Student: How does a binder cover a site where greasy side chains, spread over loops and a helix, lie next to acidic ones? That is the problem posed by this putative ester cyclase from Mycobacteriales.

The target sequence is: MNDNVEARLVQRAVAALNGGDIDAYLEAFALDCLRWVSGLDVPFTVPDIRENLSQLFAAFDRLQLHEDLLFGGDGHVCARWTLSGIHTGEYGGIAPTHREIAVETCEVYTFTGGKVTECHVYGETMSLFNQLSGSTHD

The starting minibinder, 67 residues long, is: SKEELIKELEATIKEAEDLIKQIEEVEEALKKDPNDEDLNKKLRKLRFQLLIADIMIEILREKIKNA

Here is the predicted structure of the unmutated complex.
């Protein structure tokens, strides 16, 4: 499945993001792409995605998405990521805790015409705020 | 402390209530102009802020229960 063109496009986009290049990451996305976050009934637009990524990079040192699993087929790419970093700035109303995070997330990318036109994200928000609060669901 | 957690929970609930009120105001305004880009952007931001607040309420309730 790593021979899948769309899977390789996602891998290249995330490599650019890990290098701090949000614009290069967003080149994989159609201008009208919608990002759906589990628990919300309204999607984010590409400007919203850019703003959120900027906020994440501002709030976390050494922010990286690590590929745990990635495969593509039938115009879709499914990926499990681990988001790592150190909480050094305010995020979501939480002052810096200097905690290290390791947030597991699942993302499904839908391609049309060689660009991502939809992205669905699962598991990210709950895990992040649990870790920033010092909770591990004990 | 349990007392500090309860105070934080109460503040977060108040924040969520304020966000709900702001969402209702934006939704009412959108009835008059459904395609207003600034209002739709504000709604998306408010909805995400409310999701975060709801998550924090659940986390704080669990911490208080176990305190």
């Amino acid at each position: 499945m790593n021979d899948n063109v769309e899977a390789r496009l996602v891998q290249r986009a995330v490599a650019a993001l890990n290098g701090g290049d949000i614009d290069a990451y967003l080149e994989a996305f159609a201008l009208d792409c919608l990002r759906w976050v589990s628990g919300l009934d309204v999607p984010f637009t590409v400007p919203d995605i850019r703003e959120n990524l900027s906020q994440l990079f501002a709030a976390f040192d050494r922010l990286q998405l690590h590929e745990d699993l990635l495969f593509g087929g039938d115009g879709h790419v499914c990926a499990r990521w681990t988001l790592s970093g150190i909480h050094t700035g305010e995020y979501g109303g939480i002052a810096p805790t200097h905690r290290e995070i390791a947030v597991e997330t699942c993302e499904v990318y839908t391609f049309t015409g060689g660009k991502v036109t939809e992205c669905h994200v699962y598991g990210e928000t709950m895990s992040l705020f649990n870790q920033l609060s010092g909770s591990t669901h004990d | 402390s349990k007392e500090e957690l309860i105070k934080e929970l109460e503040a977060t609930i108040k924040e969520a209530e304020d966000l709900i009120k702001q969402i209702e105001e934006v939704e009412e305004a959108l009835k008059k102009d459904p395609n207003d880009e600034d209002l739709n952007k504000k709604l998306r931001k408010l909805r995400f802020q409310l999701l975060i607040a709801d998550i924090m309420i659940e986390i704080l309730r669990e911490k208080i229960k176990n305190a």

Tutor: It has to bury nonpolar surface while leaving charged groups with water or a partner. All the structures and outcomes we discuss are computed predictions, not experimental measurements.

Student: Call the best design so far the reference, beginning with the starting sequence. In the binder's second helix, Arg44 lies against target Val42 and forms a salt bridge with target Asp48. Does the Arg44Thr variant lose or gain affinity?

Tutor: It is predicted to lose affinity. No reliable bound structure emerges, but threonine is short and neutral, so losing the salt bridge is a likely cause.

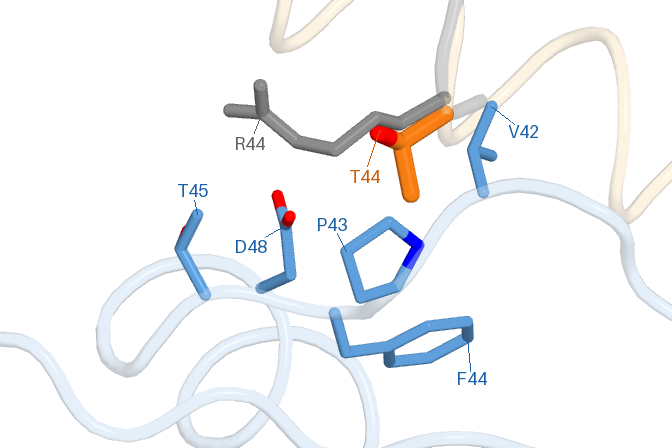
Binder edit Arg44Thr, with the old side chain gray, the new one orange, and target residues including Val42 and Asp48 blue. These views use one predicted model apiece and draw its polar contacts as dashes; the discussion ignores those that don't recur across predictions.

Student: Further along that helix, binder Leu51 rests on Leu40 in a target loop. Is Leu51Asn expected to enhance or reduce affinity?

Tutor: It is expected to reduce it sharply. The binder's placement becomes uncertain; presumably a polar amide gives up water and gets little back from a leucine neighbor.

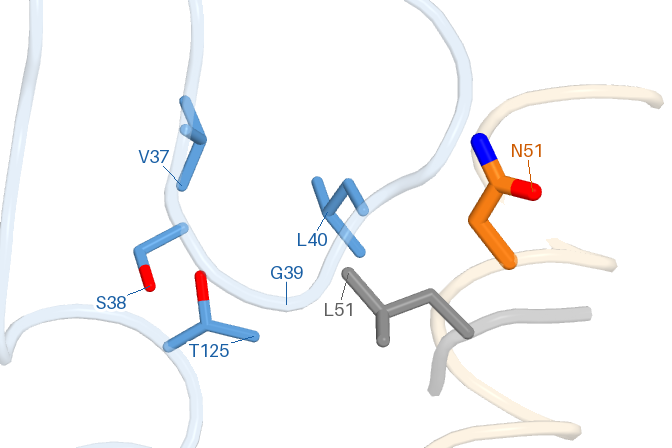
Binder edit Leu51Asn, with target Val37, Gly39, Leu40 and Thr125.

Student: Binder Ile52 touches Phe129 on a target helix. How does Ile52Leu compare with the reference?

Tutor: It probably underperforms by a wide margin, with no dependable structure to show why. The two residues are isomers, which suggests that the position of the branch matters here as well as greasiness.

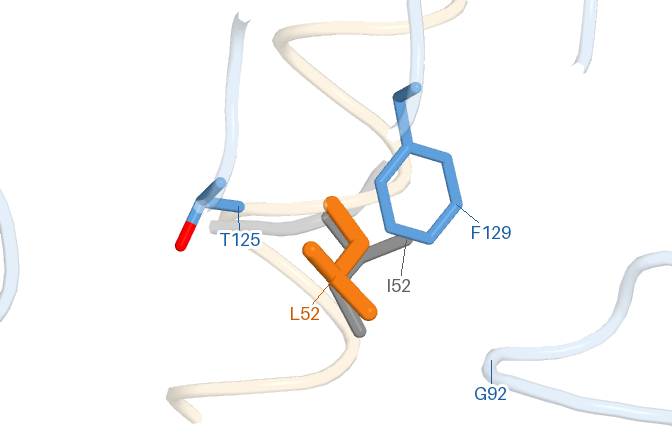
Binder edit Ile52Leu, with target Gly92, Thr125 and Phe129.

Student: Back at binder Leu51, which meets target Leu40, does Leu51Ser lose or gain affinity?

Tutor: The prediction is a loss, though a milder one than with asparagine. Its contacts are unresolved, but a small hydroxyl side chain seems a poor substitute for leucine's nonpolar bulk.

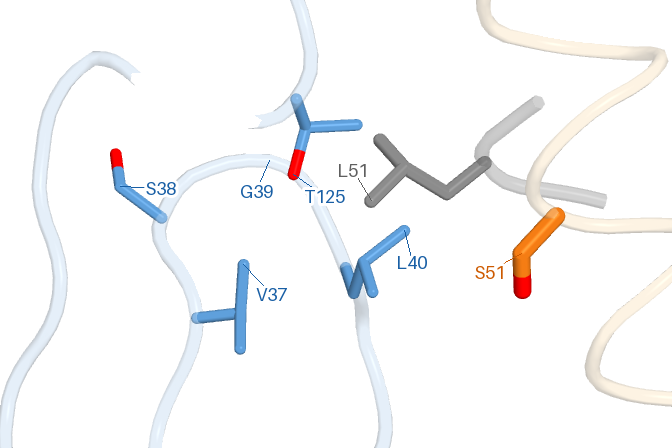
Binder edit Leu51Ser, with target Val37, Gly39, Leu40 and Thr125.

Student: Binder Met56 nestles against target Ile94 and Phe129. Should we expect Met56Phe to enhance or reduce affinity?

Tutor: We should expect a reduction. The variant has no convincing docked arrangement. Perhaps flexible methionine adapts to a space that a rigid ring cannot fit.

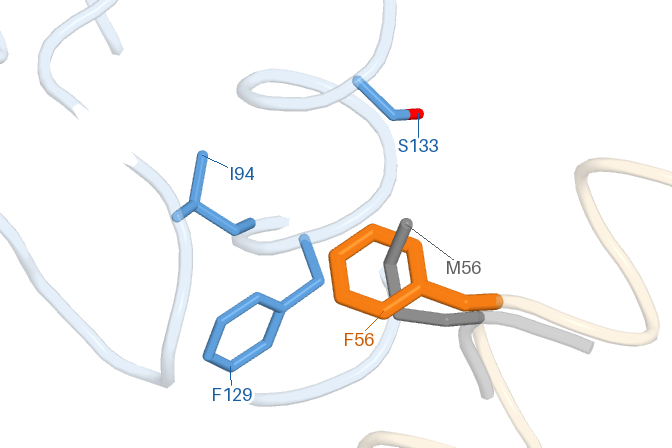
Binder edit Met56Phe, with target Ile94, Phe129 and Ser133.

Student: Binder Lys63 leans on target Ser133 and hydrogen-bonds to its backbone. How does Lys63Arg fare against the reference?

Tutor: It probably underperforms, and its binding geometry is unclear. The charge is unchanged, so the broader guanidinium group may simply suit that backbone contact less well.

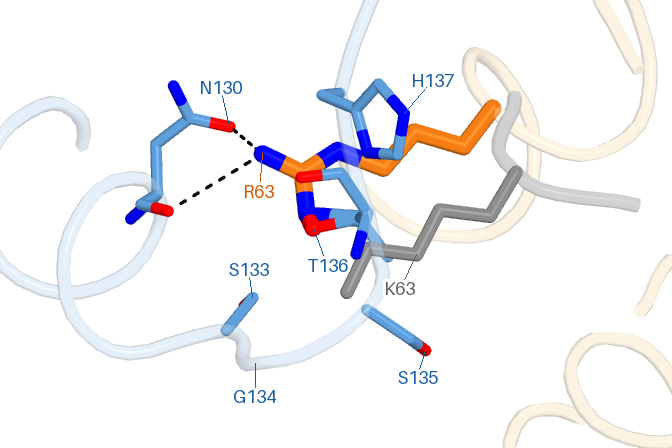
Binder edit Lys63Arg, with target Asn130, Ser133, Gly134 and Ser135.

Student: Binder Ile55 sits against target Thr125 and Met126. Is affinity lost or gained with Ile55Glu?

Tutor: A large loss is predicted. The complex cannot be modelled with confidence, but pressing a carboxylate onto this largely nonpolar patch would likely strip away its water without supplying a countercharge.

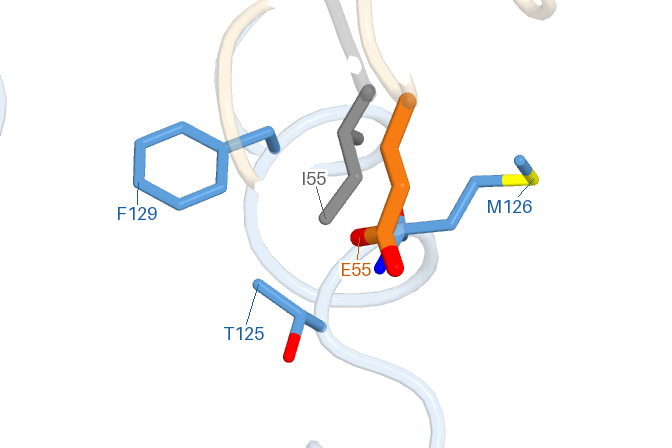
Binder edit Ile55Glu, with target Thr125, Met126 and Phe129.

Student: Binder Glu62 makes no lasting contact with the target. Would Glu62Asp be enhancing or reducing?

Tutor: It is expected to be neither, so Glu62 stays. Aspartate also finds no regular partner, which may be why shortening the side chain matters so little.

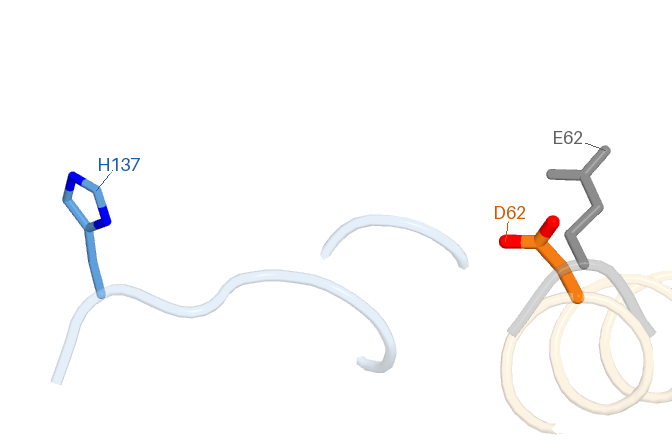
Binder edit Glu62Asp, with target His137.

Student: Binder Lys41 only grazes target Asp48 and Glu51. How does Lys41Arg measure up?

Tutor: It probably matches the reference, which is still the starting design. Arginine just brushes target Asp48, apparently trading one marginal interaction for another.

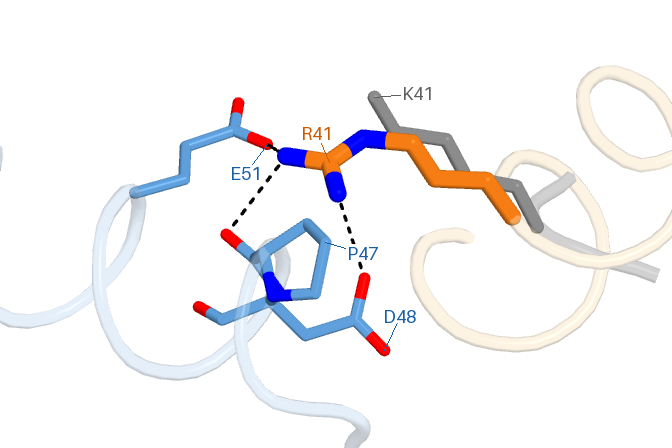
Binder edit Lys41Arg, with target Pro47, Asp48 and Glu51.

Student: Binder Phe48 lies against the target's loop residues Leu40 and Phe44. Does Phe48Trp lose or gain affinity?

Tutor: It is predicted to gain affinity, and this variant becomes the reference. Tryptophan contacts target Phe44 and Thr125. Its larger ring system plausibly helps by spanning the gap between the target's loop and helix.

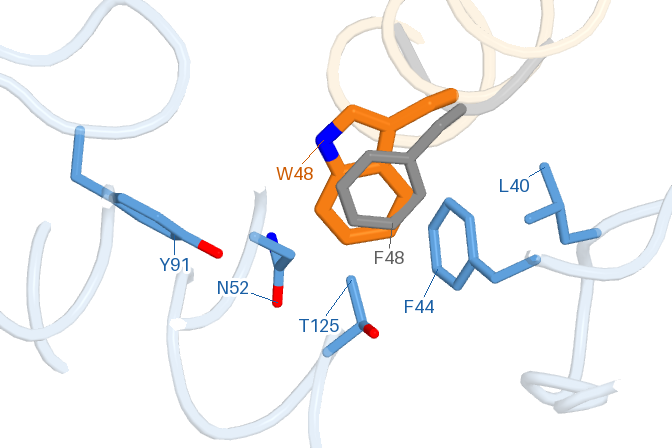
Binder edit Phe48Trp, with target Leu40, Phe44, Asn52, Tyr91 and Thr125.

Student: With Trp48 in the binder, its Leu51 touches target Gly39 and Leu40. Is Leu51Ala expected to strengthen or weaken binding?

Tutor: It is expected to weaken it greatly. No trustworthy pose results, and a lone methyl group probably leaves that loop poorly covered. Since alanine is nonpolar, avoiding polarity seems insufficient here.

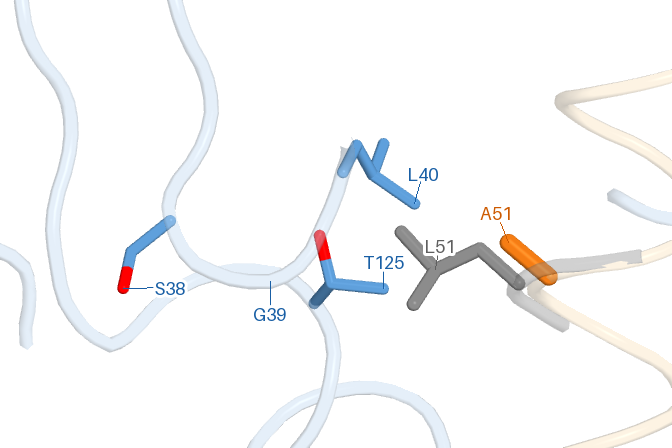
Binder edit Leu51Ala, with target Ser38, Gly39, Leu40 and Thr125.

Student: How does Leu51Lys compare, replacing the same binder leucine beside target Gly39 and Leu40?

Tutor: It probably falls short of the reference. Lysine still reaches both residues, so the contacts alone do not explain it. Its methylene chain may imitate leucine while its charged tip is uncomfortable in these surroundings.

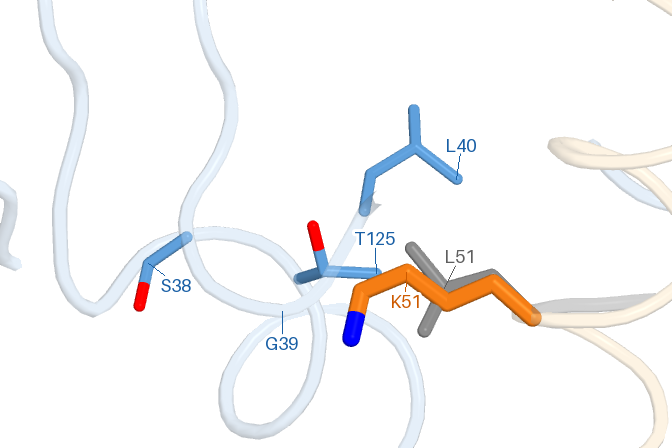
Binder edit Leu51Lys, with target Ser38, Gly39, Leu40 and Thr125.

Student: And does Leu51Phe, at that same contact with target Gly39 and Leu40, lose or gain affinity?

Tutor: The computed result is a gain, so the reference now carries Phe51 along with Trp48. The ring keeps both contacts and adds target Val37 and Thr125. Broader nonpolar coverage is the likely reason, consistent with the poorer showing of small, polar and charged replacements.

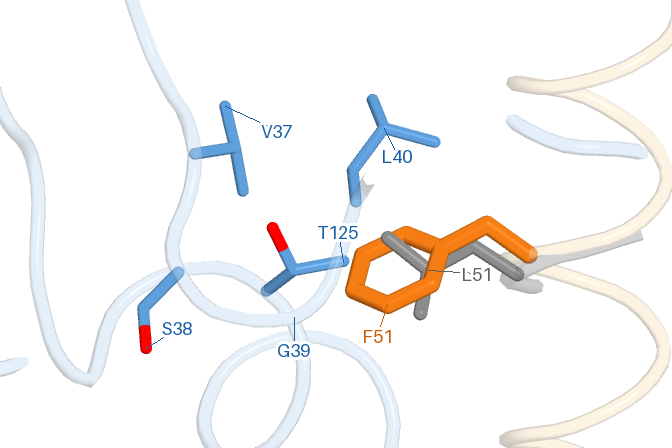
Binder edit Leu51Phe, with target Val37, Gly39, Leu40 and Thr125.

Student: Binder Arg44 still rests on target Val42 and pairs with target Asp48. Should Arg44His enhance or reduce affinity?

Tutor: A steep reduction is expected. Histidine touches target Pro47 and hydrogen-bonds to Asp48, but the salt bridge and the Val42 contact are gone. Elsewhere, binder Trp48 leaves target Thr125 and binder Met56 leaves target Ile94, while binder Glu58 and Ile59 meet target Met126. Together with the threonine result, this suggests that arginine's reach and charge help seat the whole helix.

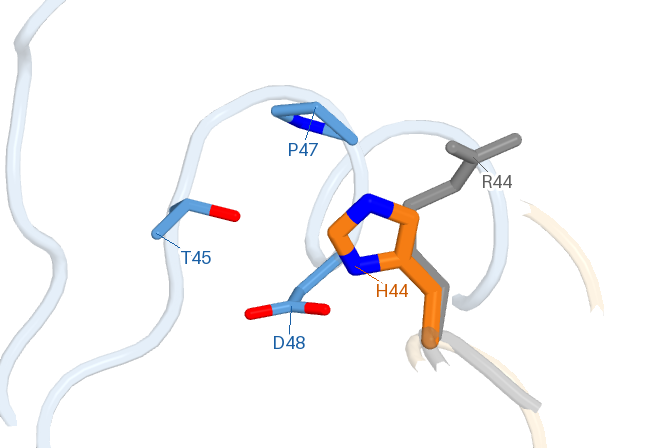
Binder edit Arg44His, with the old binder laid onto the new pose beside target Thr45, Pro47 and Asp48.

Student: Binder Arg47 also lies against target Val42. How does Arg47Met perform?

Tutor: It probably equals the reference, and Arg47 is retained. Methionine touches the same valine, so this contact seems to depend on the side chain's nonpolar stretch more than on charge.

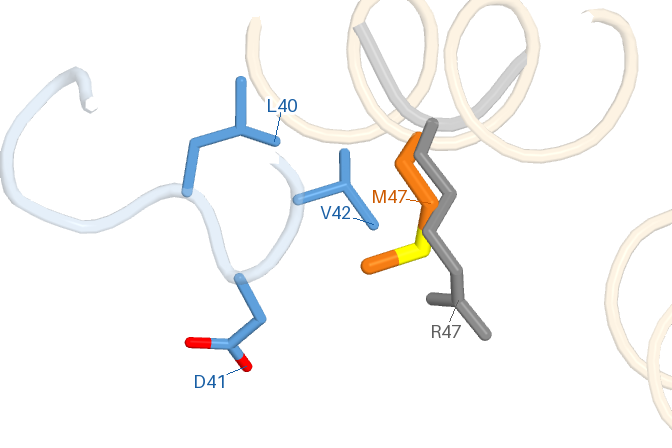
Binder edit Arg47Met, with target Leu40, Asp41 and Val42.

Student: In the present reference, binder Lys41 makes only glancing contact with target Glu51. Does Lys41Arg lose or gain affinity in this setting?

Tutor: Neither gain nor loss is predicted, so lysine stays. Arginine now forms a salt bridge with target Glu51, yet shows no benefit. The cost of dehydrating and ordering the pair may cancel the attraction.

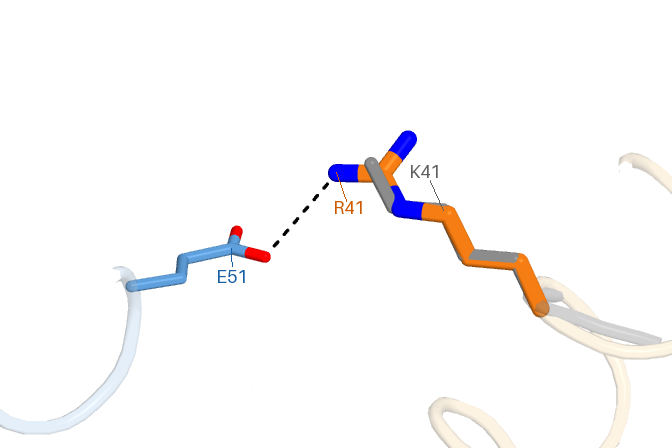
Binder edit Lys41Arg, with target Glu51.

Student: Is Lys41Tyr, replacing that same lysine at the fringe of target Glu51, expected to be enhancing or reducing?

Tutor: It is expected to be enhancing, and the edit is kept. Tyrosine hydrogen-bonds to target Glu51. Its stiff ring may present a donor at less cost than flexible lysine or arginine can, though the contacts alone do not settle why it does better.

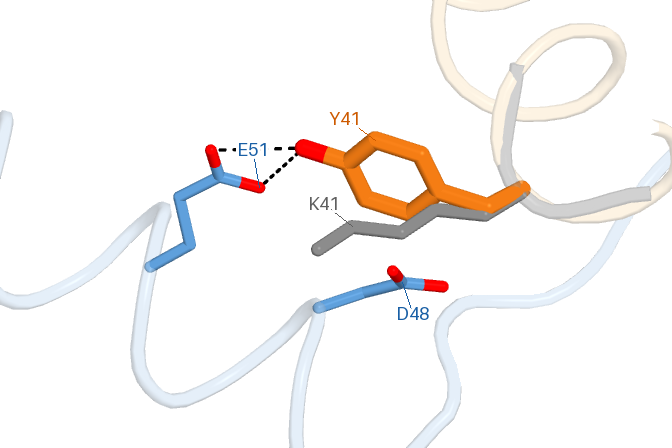
Binder edit Lys41Tyr, with target Asp48 and Glu51.

Student: Which variant ranks highest overall?

Tutor: The one combining Lys41Tyr, Phe48Trp and Leu51Phe. It is predicted to bind far better than the starting design, and its interface is modelled with confidence.

Its sequence is: SKEELIKELEATIKEAEDLIKQIEEVEEALKKDPNDEDLNYKLRKLRWQLFIADIMIEILREKIKNA

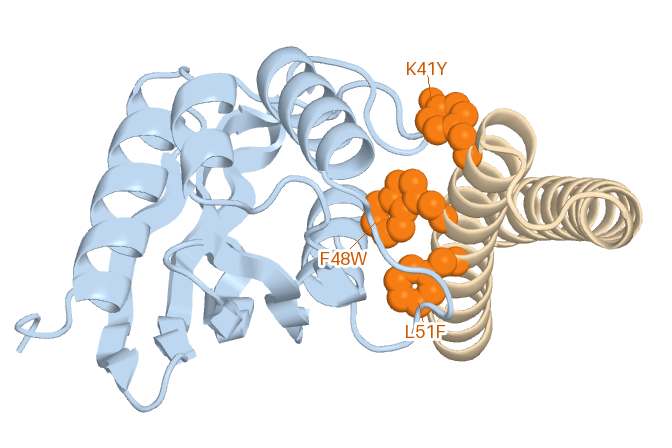
The whole final complex, with the target pale blue, the binder pale orange, and the side chains from Lys41Tyr, Phe48Trp and Leu51Phe as orange spheres.

Student: So what does this target want from a binder?

Tutor: The predictions favor a helix with a nonpolar middle and polar contacts at either end. In the middle they prefer large aromatics: binder Trp48 lies against target Leu40, Phe44 and Thr125 in the final complex, and binder Phe51 against target Val37, Gly39, Leu40 and Thr125. Alongside, binder Ile52, Ile55, Met56 and Ile59 cover the target helix around Met126 and Phe129, although no edit tests Ile59.

At the acidic end, they favor binder Arg44 pairing with target Asp48 and binder Tyr41 hydrogen-bonding to target Glu51, which also pairs with binder Lys45, another untested position. At the other end, they prefer lysine to arginine at binder position 63, against the backbone of target Ser133. Binder positions 47 and 62 tolerate the replacements tried.

They disfavor small, polar or charged residues at binder position 51, an acid at 55, and shorter substitutes for Arg44. Shape appears to count as well: beside target Phe129, even the nonpolar edits Ile52Leu and Met56Phe are predicted to weaken binding.